The starting design is a helical minibinder of 91 residues, set against a winged helix-turn-helix protein from Bacillota.

Starting design: SEVEELGEKILNELEKRDFTEEEKIMFVGLEFIKFIRKLAKRKGFSKKEKKRLYKEVIKLFQKVAEYLSDPEFEILFPTVMLALQMALDNN

Target: MHGDFKFNLMRMNLLKLGEKENIKLNNLDGFFEDKGISDVSSKEIKAQLEHLAKENYLSEKSDNEYELTGEGKKELAEVKTAIKKF

Backbone model:
Amino acid sequence: MHGDFKFNLMRMNLLKLGEKENIKLNNLDGFFEDKGISDVSSKEIKAQLEHLAKENYLSEKSDNEYELTGEGKKELAEVKTAIKKF
Amino acid sequence: SEVEELGEKILNELEKRDFTEEEKIMFVGLEFIKFIRKLAKRKGFSKKEKKRLYKEVIKLFQKVAEYLSDPEFEILFPTVMLALQMALDNN
Repeated sequence: MHGDFKFNLMRMNLLKLGEKENIKLNNLDGFFEDKGISDVSSKEIKAQLEHLAKENYLSEKSDNEYELTGEGKKELAEVKTAIKKF
Repeated sequence: SEVEELGEKILNELEKRDFTEEEKIMFVGLEFIKFIRKLAKRKGFSKKEKKRLYKEVIKLFQKVAEYLSDPEFEILFPTVMLALQMALDNN
């Protein structure tokens, strides 16, 4: 899987998860494999969470726990709206 | 499989027709949306079936990406995957 493709799939799935509950790194065992995304390490997941936090799509609530921000919700809602038009 | 049939259709058309870049995006997007709508009518997808479908669709995206530019790939395929997940999660 190409890096940019994998990166974008991971970020969208994390934002979707954050819509339902706070994202806890310890709860992500098998999460990406269940979405068809193979060979994801904890280091890659942590990097994604930190990247999304720098973009203000997530907010770190405690060590390895993230909450979806208003900007993150808006980003996800825009994608969902585009999907519904088709 | 259903994904293999979809892939043959998409790749054959991309090879045969003289698409502009906009036409490629529209065609590929519409074919995937039609496929997802067909799946959404079905109930009872197991966790194993969902995982297999995701893997097969991801593999198809990698083949289709050779016909699309990087910016279009970055937007189109994550959006299609989210739509697929929403369709299978509601079943």

Nothing here was measured in a lab: the structures and the verdict on each mutation are computed predictions.

Helix 2 of the binder rests Ile33 against target Phe86. Helix 3 gathers Ile58, Phe61 and Gln62 around target Phe5 and pairs lysines with target Glu33 and Asp34. Helix 4 places Leu82 against target Lys16, Val79 and Ile83.

Each variant is compared with the parent sequence, the best design up to that point. Residues belong to the binder unless marked as the target's.

## S69N

Is S69N a gain, a loss or neutral for predicted binding?

Result: A loss. Ser69 lies in a loop without lasting target contact, and the variant cannot be placed reliably, so contacts offer no explanation.

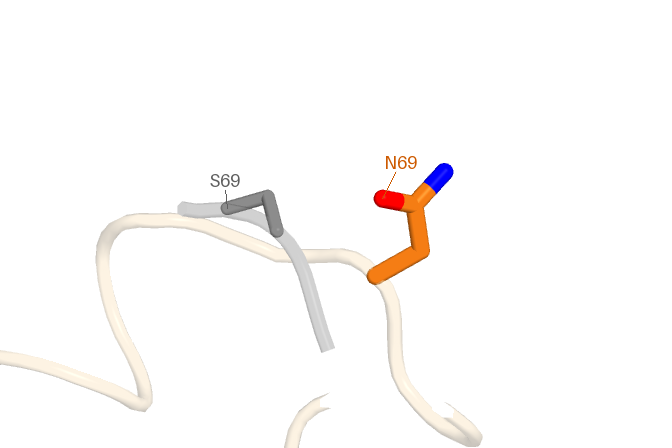
S69N is shown with the old side chain gray and the new one orange; target residues, blue in close-ups, are too distant to appear. Here and below, any dashes link polar atoms that lie close in one sampled model; the text counts only contacts that most of the models share.

## M86E

In predicted binding, is M86E an improvement or a regression?

Result: A large improvement. Met86 in helix 4 only grazes target Lys16 and Ile83. Glu86 lies against that lysine and forms a salt bridge, a plausible source of the gain. M86E joins the parent sequence.

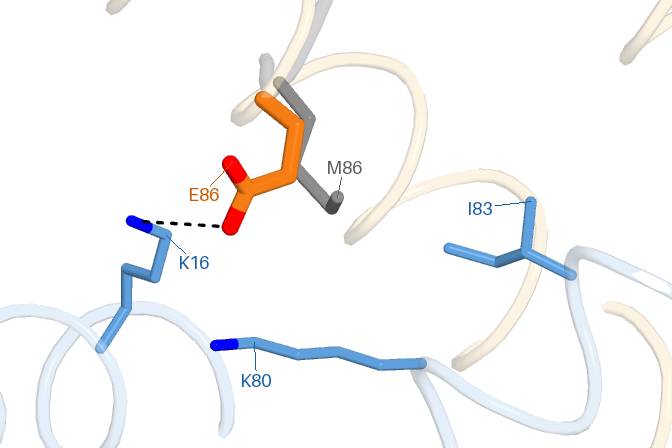
M86E is shown with target Lys16, Lys80 and Ile83.

## P78F/L82W

Is modelled binding lower or higher after P78F/L82W?

Result: Lower. Both new rings on helix 4 reach target Met12, and Trp82 adds target Leu76, but Ala83 loses target Ile83. The extra bulk may keep the helix from seating closely.

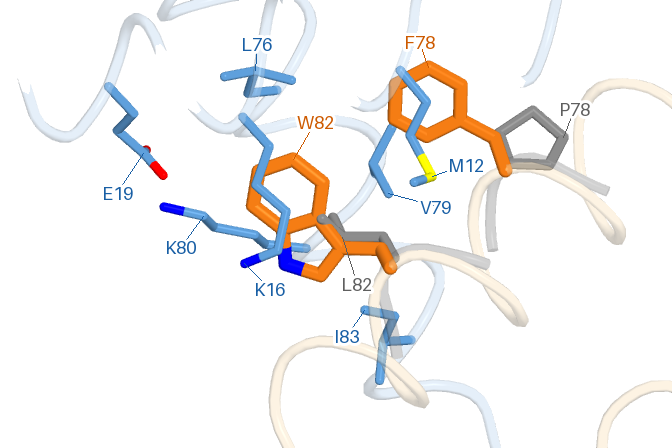
P78F/L82W is shown with target Met12, Lys16, Leu76, Val79 and Ile83.

## K51R/D89Q

Would K51R/D89Q be expected to give a stronger or weaker binder?

Result: Neither; comparable to before. Arg51 in helix 3 gains a salt bridge to target Asp34, while Gln89 in helix 4 gives one up with target Lys35. The effects may cancel, and the parent sequence stands.

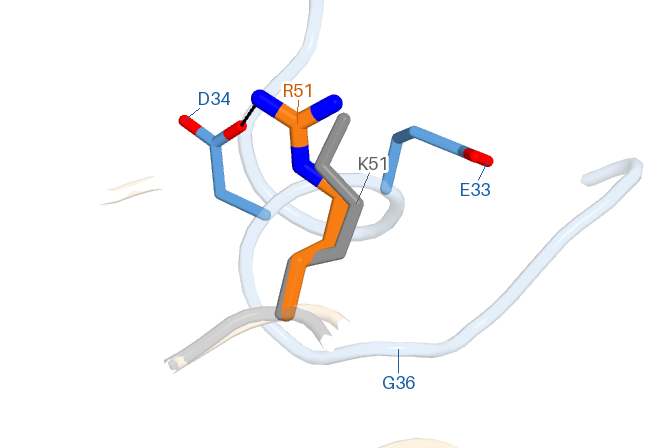
K51R is shown with target Glu33, Asp34 and Gly36.

## G29F

Does G29F leave the target bound more firmly in the prediction?

Result: No, far less firmly. Gly29 in helix 2 scarcely meets target Phe86. Phe29 presses against it, but helix 4 loses contacts with target Phe5, Asn8 and Val79, suggesting that the ring shifts the binder.

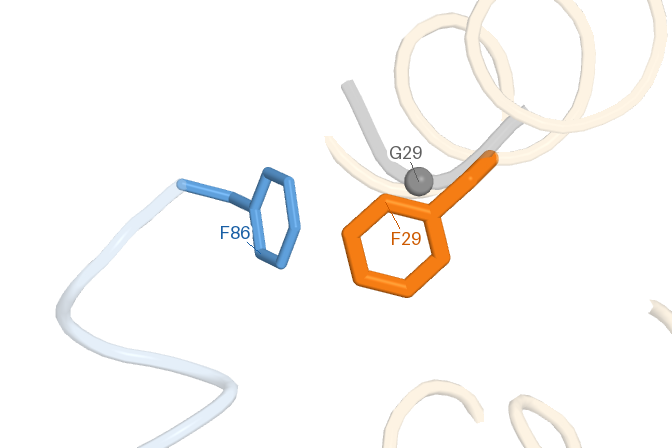
G29F is shown with target Phe86.

## I33L/F61L

What happens to predicted affinity with I33L/F61L?

Result: It falls sharply. Ile33 and Phe61 contact target Phe86 and Phe5 respectively, and the variant has no dependable placement. Leucine keeps both positions hydrophobic, so shape probably matters at one or both.

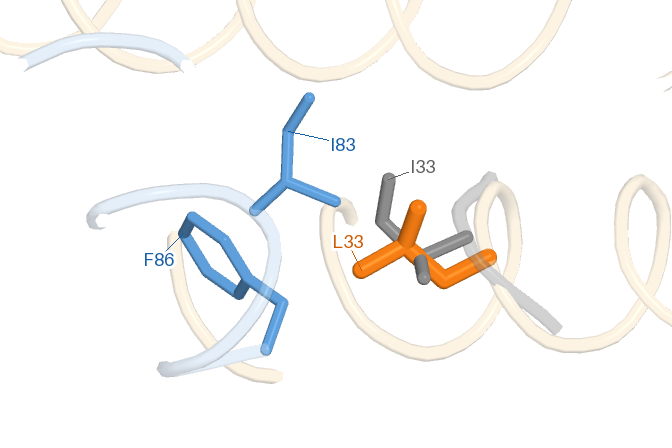
I33L is shown with target Ile83 and Phe86.

## A65D/L82R

Does A65D/L82R count as a gain, a loss or neutral for computed binding?

Result: A large loss. No trustworthy complex emerges. Ala65 in helix 3 has no steady target contact, whereas Leu82 sits among target Lys16, Val79, Lys80 and Ile83. Arginine probably suits that greasy, lysine-edged patch poorly, though Asp65 may also contribute.

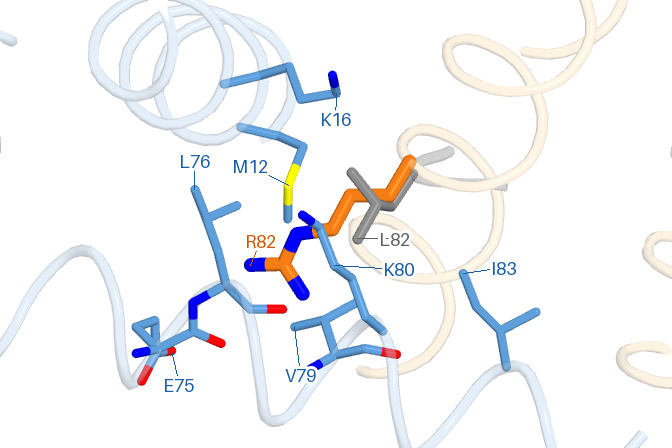
L82R, laid onto the earlier design's pose, is shown with target Lys16, Val79, Lys80 and Ile83.

## Y54T/D89I

Is Y54T/D89I a predicted improvement or regression in binding?

Result: A large regression. Tyr54 in helix 3 leans on target Lys35, and Asp89 pairs with its charge. Removing both partners may be why the variant finds no convincing position.

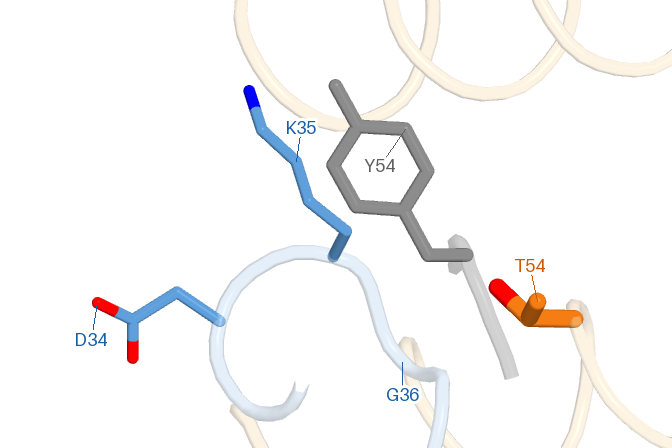
Y54T is shown with target Asp34, Lys35 and Gly36.

## E56K/T79I

After E56K/T79I, is predicted binding lower or higher?

Result: Higher. In helix 4, Ile79 keeps threonine's contacts with target Ile83 and Phe86 and adds target Ala82. A better hydrophobic match seems likely, although Lys56 in helix 3, which like Glu56 makes no steady contact, could act indirectly. Both mutations are carried forward.

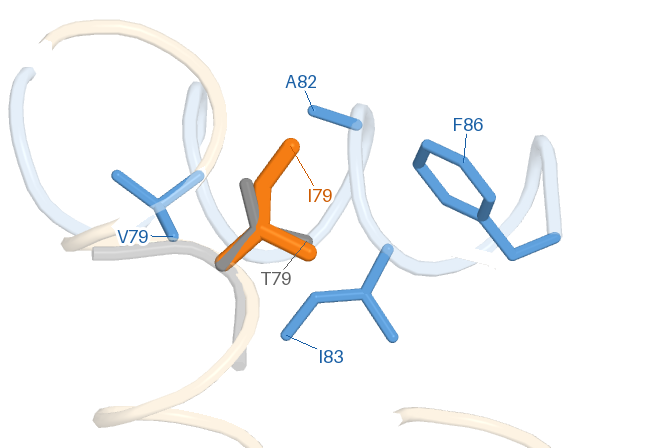
T79I is shown with target Val79, Ala82, Ile83 and Phe86.

## P78E

Would P78E make a stronger or weaker binder in the model?

Result: Weaker. Like Pro78, Glu78 touches target Val79. It also reaches target Met12, but its charge comes close to target Glu75, which probably repels it.

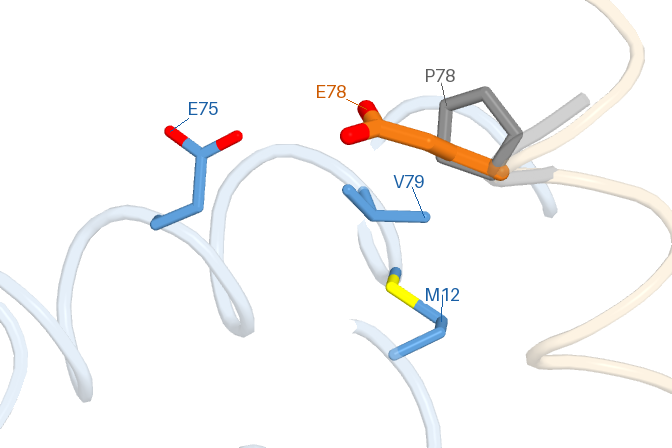
P78E is shown with target Met12, Glu75 and Val79.

## L30F/Q85E

Is the target predicted to be held more firmly with L30F/Q85E?

Result: No, less firmly. Position 30 in helix 2 stays against target Phe86. Glu85 in helix 4 keeps glutamine's hydrogen bond to target Asn13 and adds a salt bridge to target Lys35. These contacts look favorable and leave the loss unexplained.

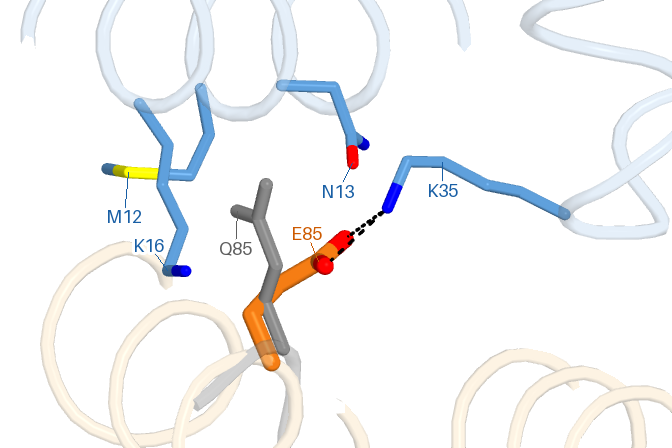
Q85E is shown with target Met12, Asn13, Lys16 and Lys35.

## M26L/Q62V

How does computed affinity respond to M26L/Q62V?

Result: It falls. Met26 in helix 2 rests on target Phe86, which the shorter leucine hardly reaches. Val62 still meets target Phe5, but Ile58 no longer does. Looser packing at either ring could be responsible.

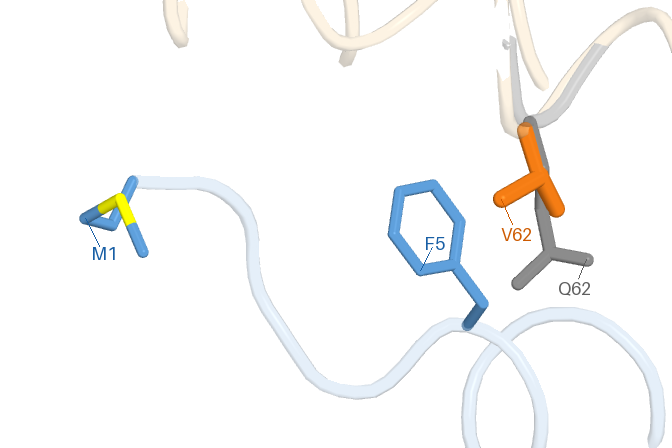
Q62V is shown with target Met1 and Phe5.

## I33D

For predicted binding, is I33D a gain, a loss or neutral?

Result: A large loss. A charge replaces the hydrophobic side chain against target Phe86, and no reliable complex results. Aspartate is probably too costly to shield from water beside that ring.

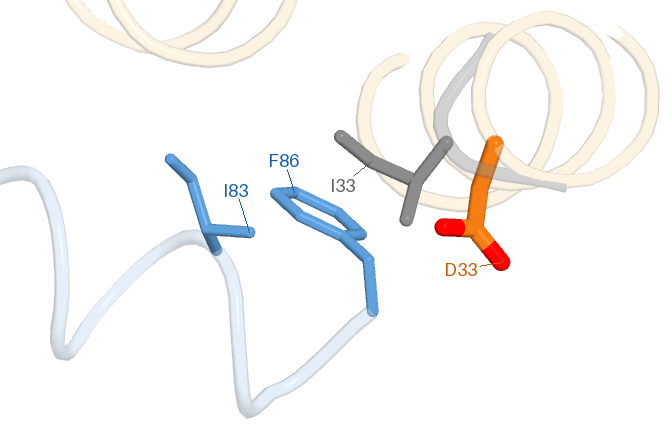
I33D is shown with target Ile83 and Phe86.

## L30Y

Is L30Y an improvement or a regression in modelled binding?

Result: Neither; it performs on par. Tyr30 only brushes target Phe86, where leucine sits snugly, suggesting that this contact is dispensable. Leu30 stays.

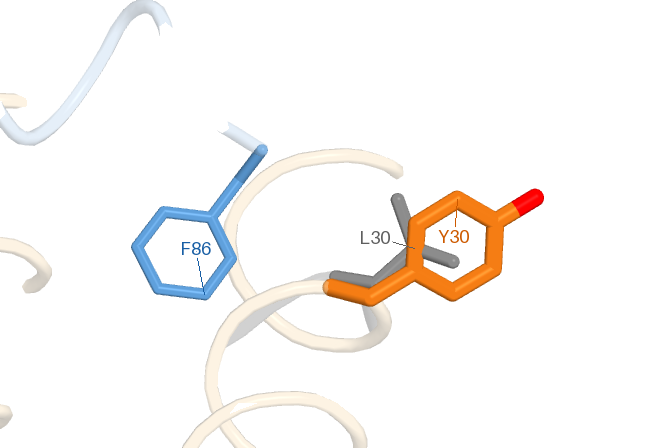
L30Y is shown with target Phe86.

## S69N/Q85L

Is binding expected to be lower or higher after S69N/Q85L?

Result: Higher. Leu85 trades the hydrogen bond to target Asn13 for broader packing across target Met12, Asn13, Lys16 and Lys35; lysine's long carbon chain can serve as a nonpolar surface. Around Asn69, backbone hydrogen bonds to target His2 disappear. Since S69N alone loses in an earlier parent, Leu85 is the likelier cause, though it is not tested alone. Both enter the parent sequence.

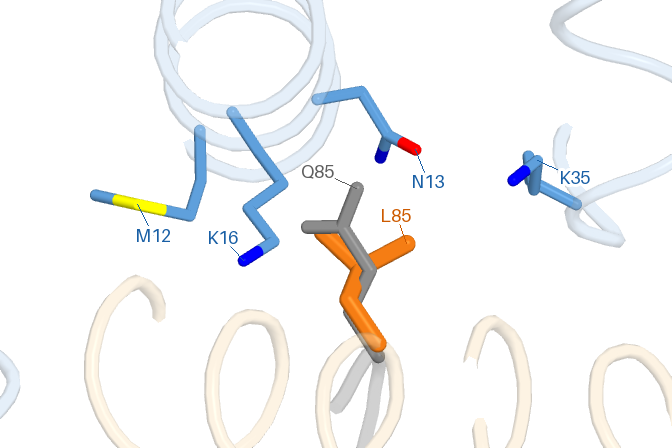
Q85L is shown with target Met12, Asn13, Lys16 and Lys35.

## L30K/Q62E

Would L30K/Q62E yield a stronger or weaker predicted binder?

Result: Neither; much as before. Lys30 retains target Phe86, and Glu62 retains target Phe5 while adding a hydrogen bond to the backbone of target His2. Arg37 loses one to target Ile83, perhaps offsetting it. Neither mutation is kept.

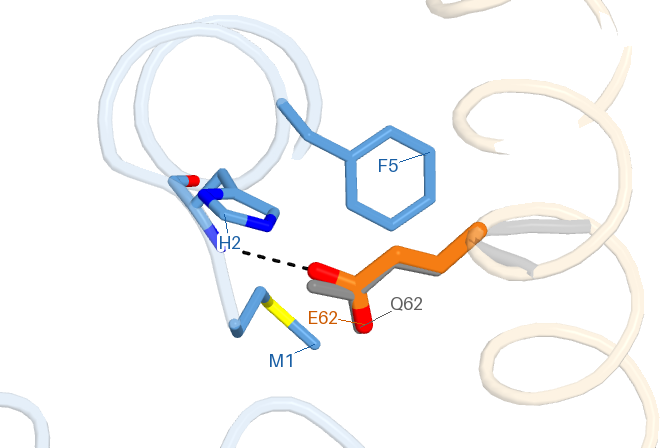
Q62E is shown with target Met1, His2 and Phe5.

## F77L/E86M

Does F77L/E86M hold the target more firmly in the model?

Result: No, about as firmly. Leu77 in helix 4 keeps target Phe5 and Asn8 and exchanges target Asp4 for Leu9. Met86 drops the salt bridge to target Lys16 and meets target Lys80, while Lys51 gains a bridge to target Glu33. Glu86 thus appears replaceable in this setting, but the parent sequence is unchanged.

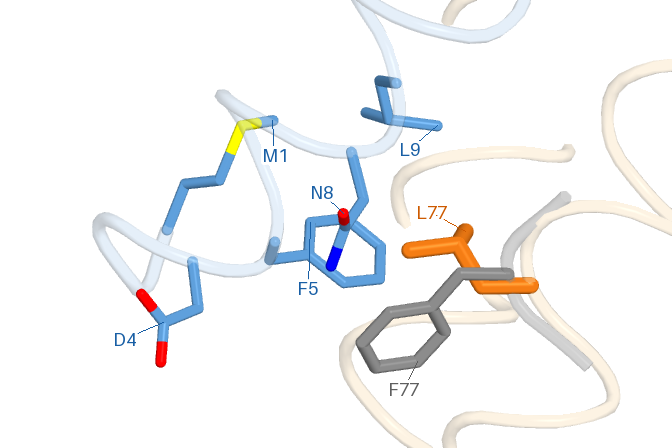
F77L is shown with target Asp4, Phe5, Asn8 and Leu9.

## L30M/I58L

What does L30M/I58L do to predicted affinity?

Result: It holds steady. Met30 still meets target Phe86. Leu58 keeps target Leu9 but lets go of target Phe5 and Gly36, at little apparent cost. The variant is not carried forward.

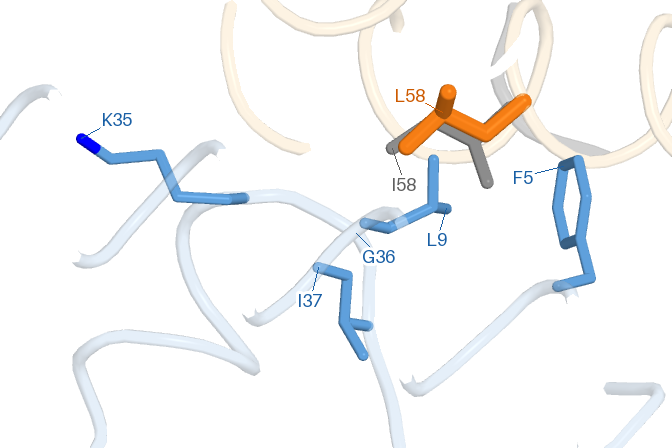
I58L is shown with target Phe5, Leu9 and Gly36.

## M26R/I33M

Is M26R/I33M a gain, a loss or neutral in computed binding?

Result: A large loss. Both positions still touch target Phe86, and Arg26 adds a hydrogen bond to the backbone of target Lys85, but Met33 loses target Ile83. Either the missing branched shape or the new charge at a hydrophobic site may be to blame.

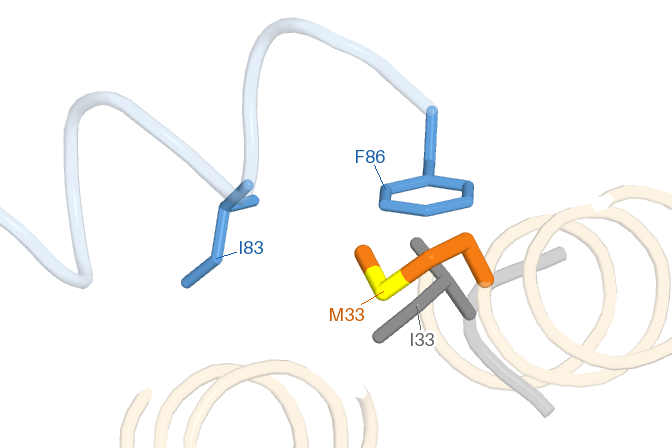
I33M is shown with target Ile83 and Phe86.

## What does this target want?

The best design carries E56K/S69N/T79I/Q85L/M86E and is predicted to bind far better than the start, with a confidently modelled interface.

Final design: SEVEELGEKILNELEKRDFTEEEKIMFVGLEFIKFIRKLAKRKGFSKKEKKRLYKKVIKLFQKVAEYLNDPEFEILFPIVMLALLEALDNN

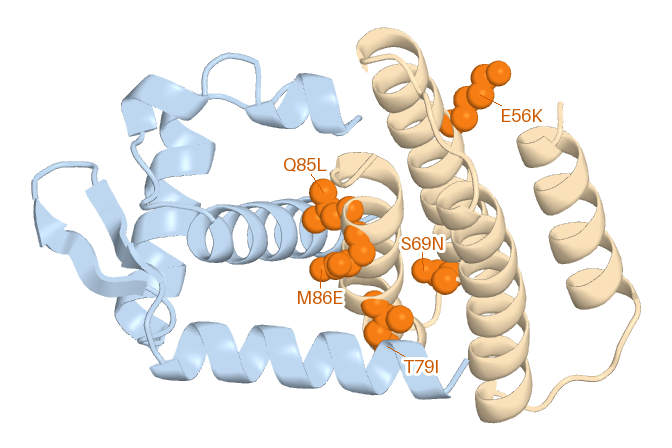
The final complex shows the target in pale blue and the binder in pale orange, with side chains that differ from the start as orange spheres.

The predictions favor closely fitted hydrophobic side chains around target Ile83 and Phe86, supplied by Met26, Ile33 and Ile79. Every variant that changes Ile33 fares far worse, whereas position 30 tolerates tyrosine, lysine and methionine. Target Phe5 and Leu9 form a second patch, covered by Ile58, Phe61 and Phe77, and leucine appears acceptable at 58 and 77.

Between these patches, the predictions favor leucines at 82 and 85, edged by acids facing target lysines: Glu86 for target Lys16, and Asp89, alongside Tyr54, for target Lys35. Each of those salt bridges can be lost in a double mutant without a clear penalty.

The predictions argue against a large ring at 29, paired aromatics at 78 and 82, and acids at 33 or 78. They also disfavor charging 65 and 82 together, or removing Tyr54 and Asp89 at once. Extra contacts alone are a poor guide, since several losing variants gain them.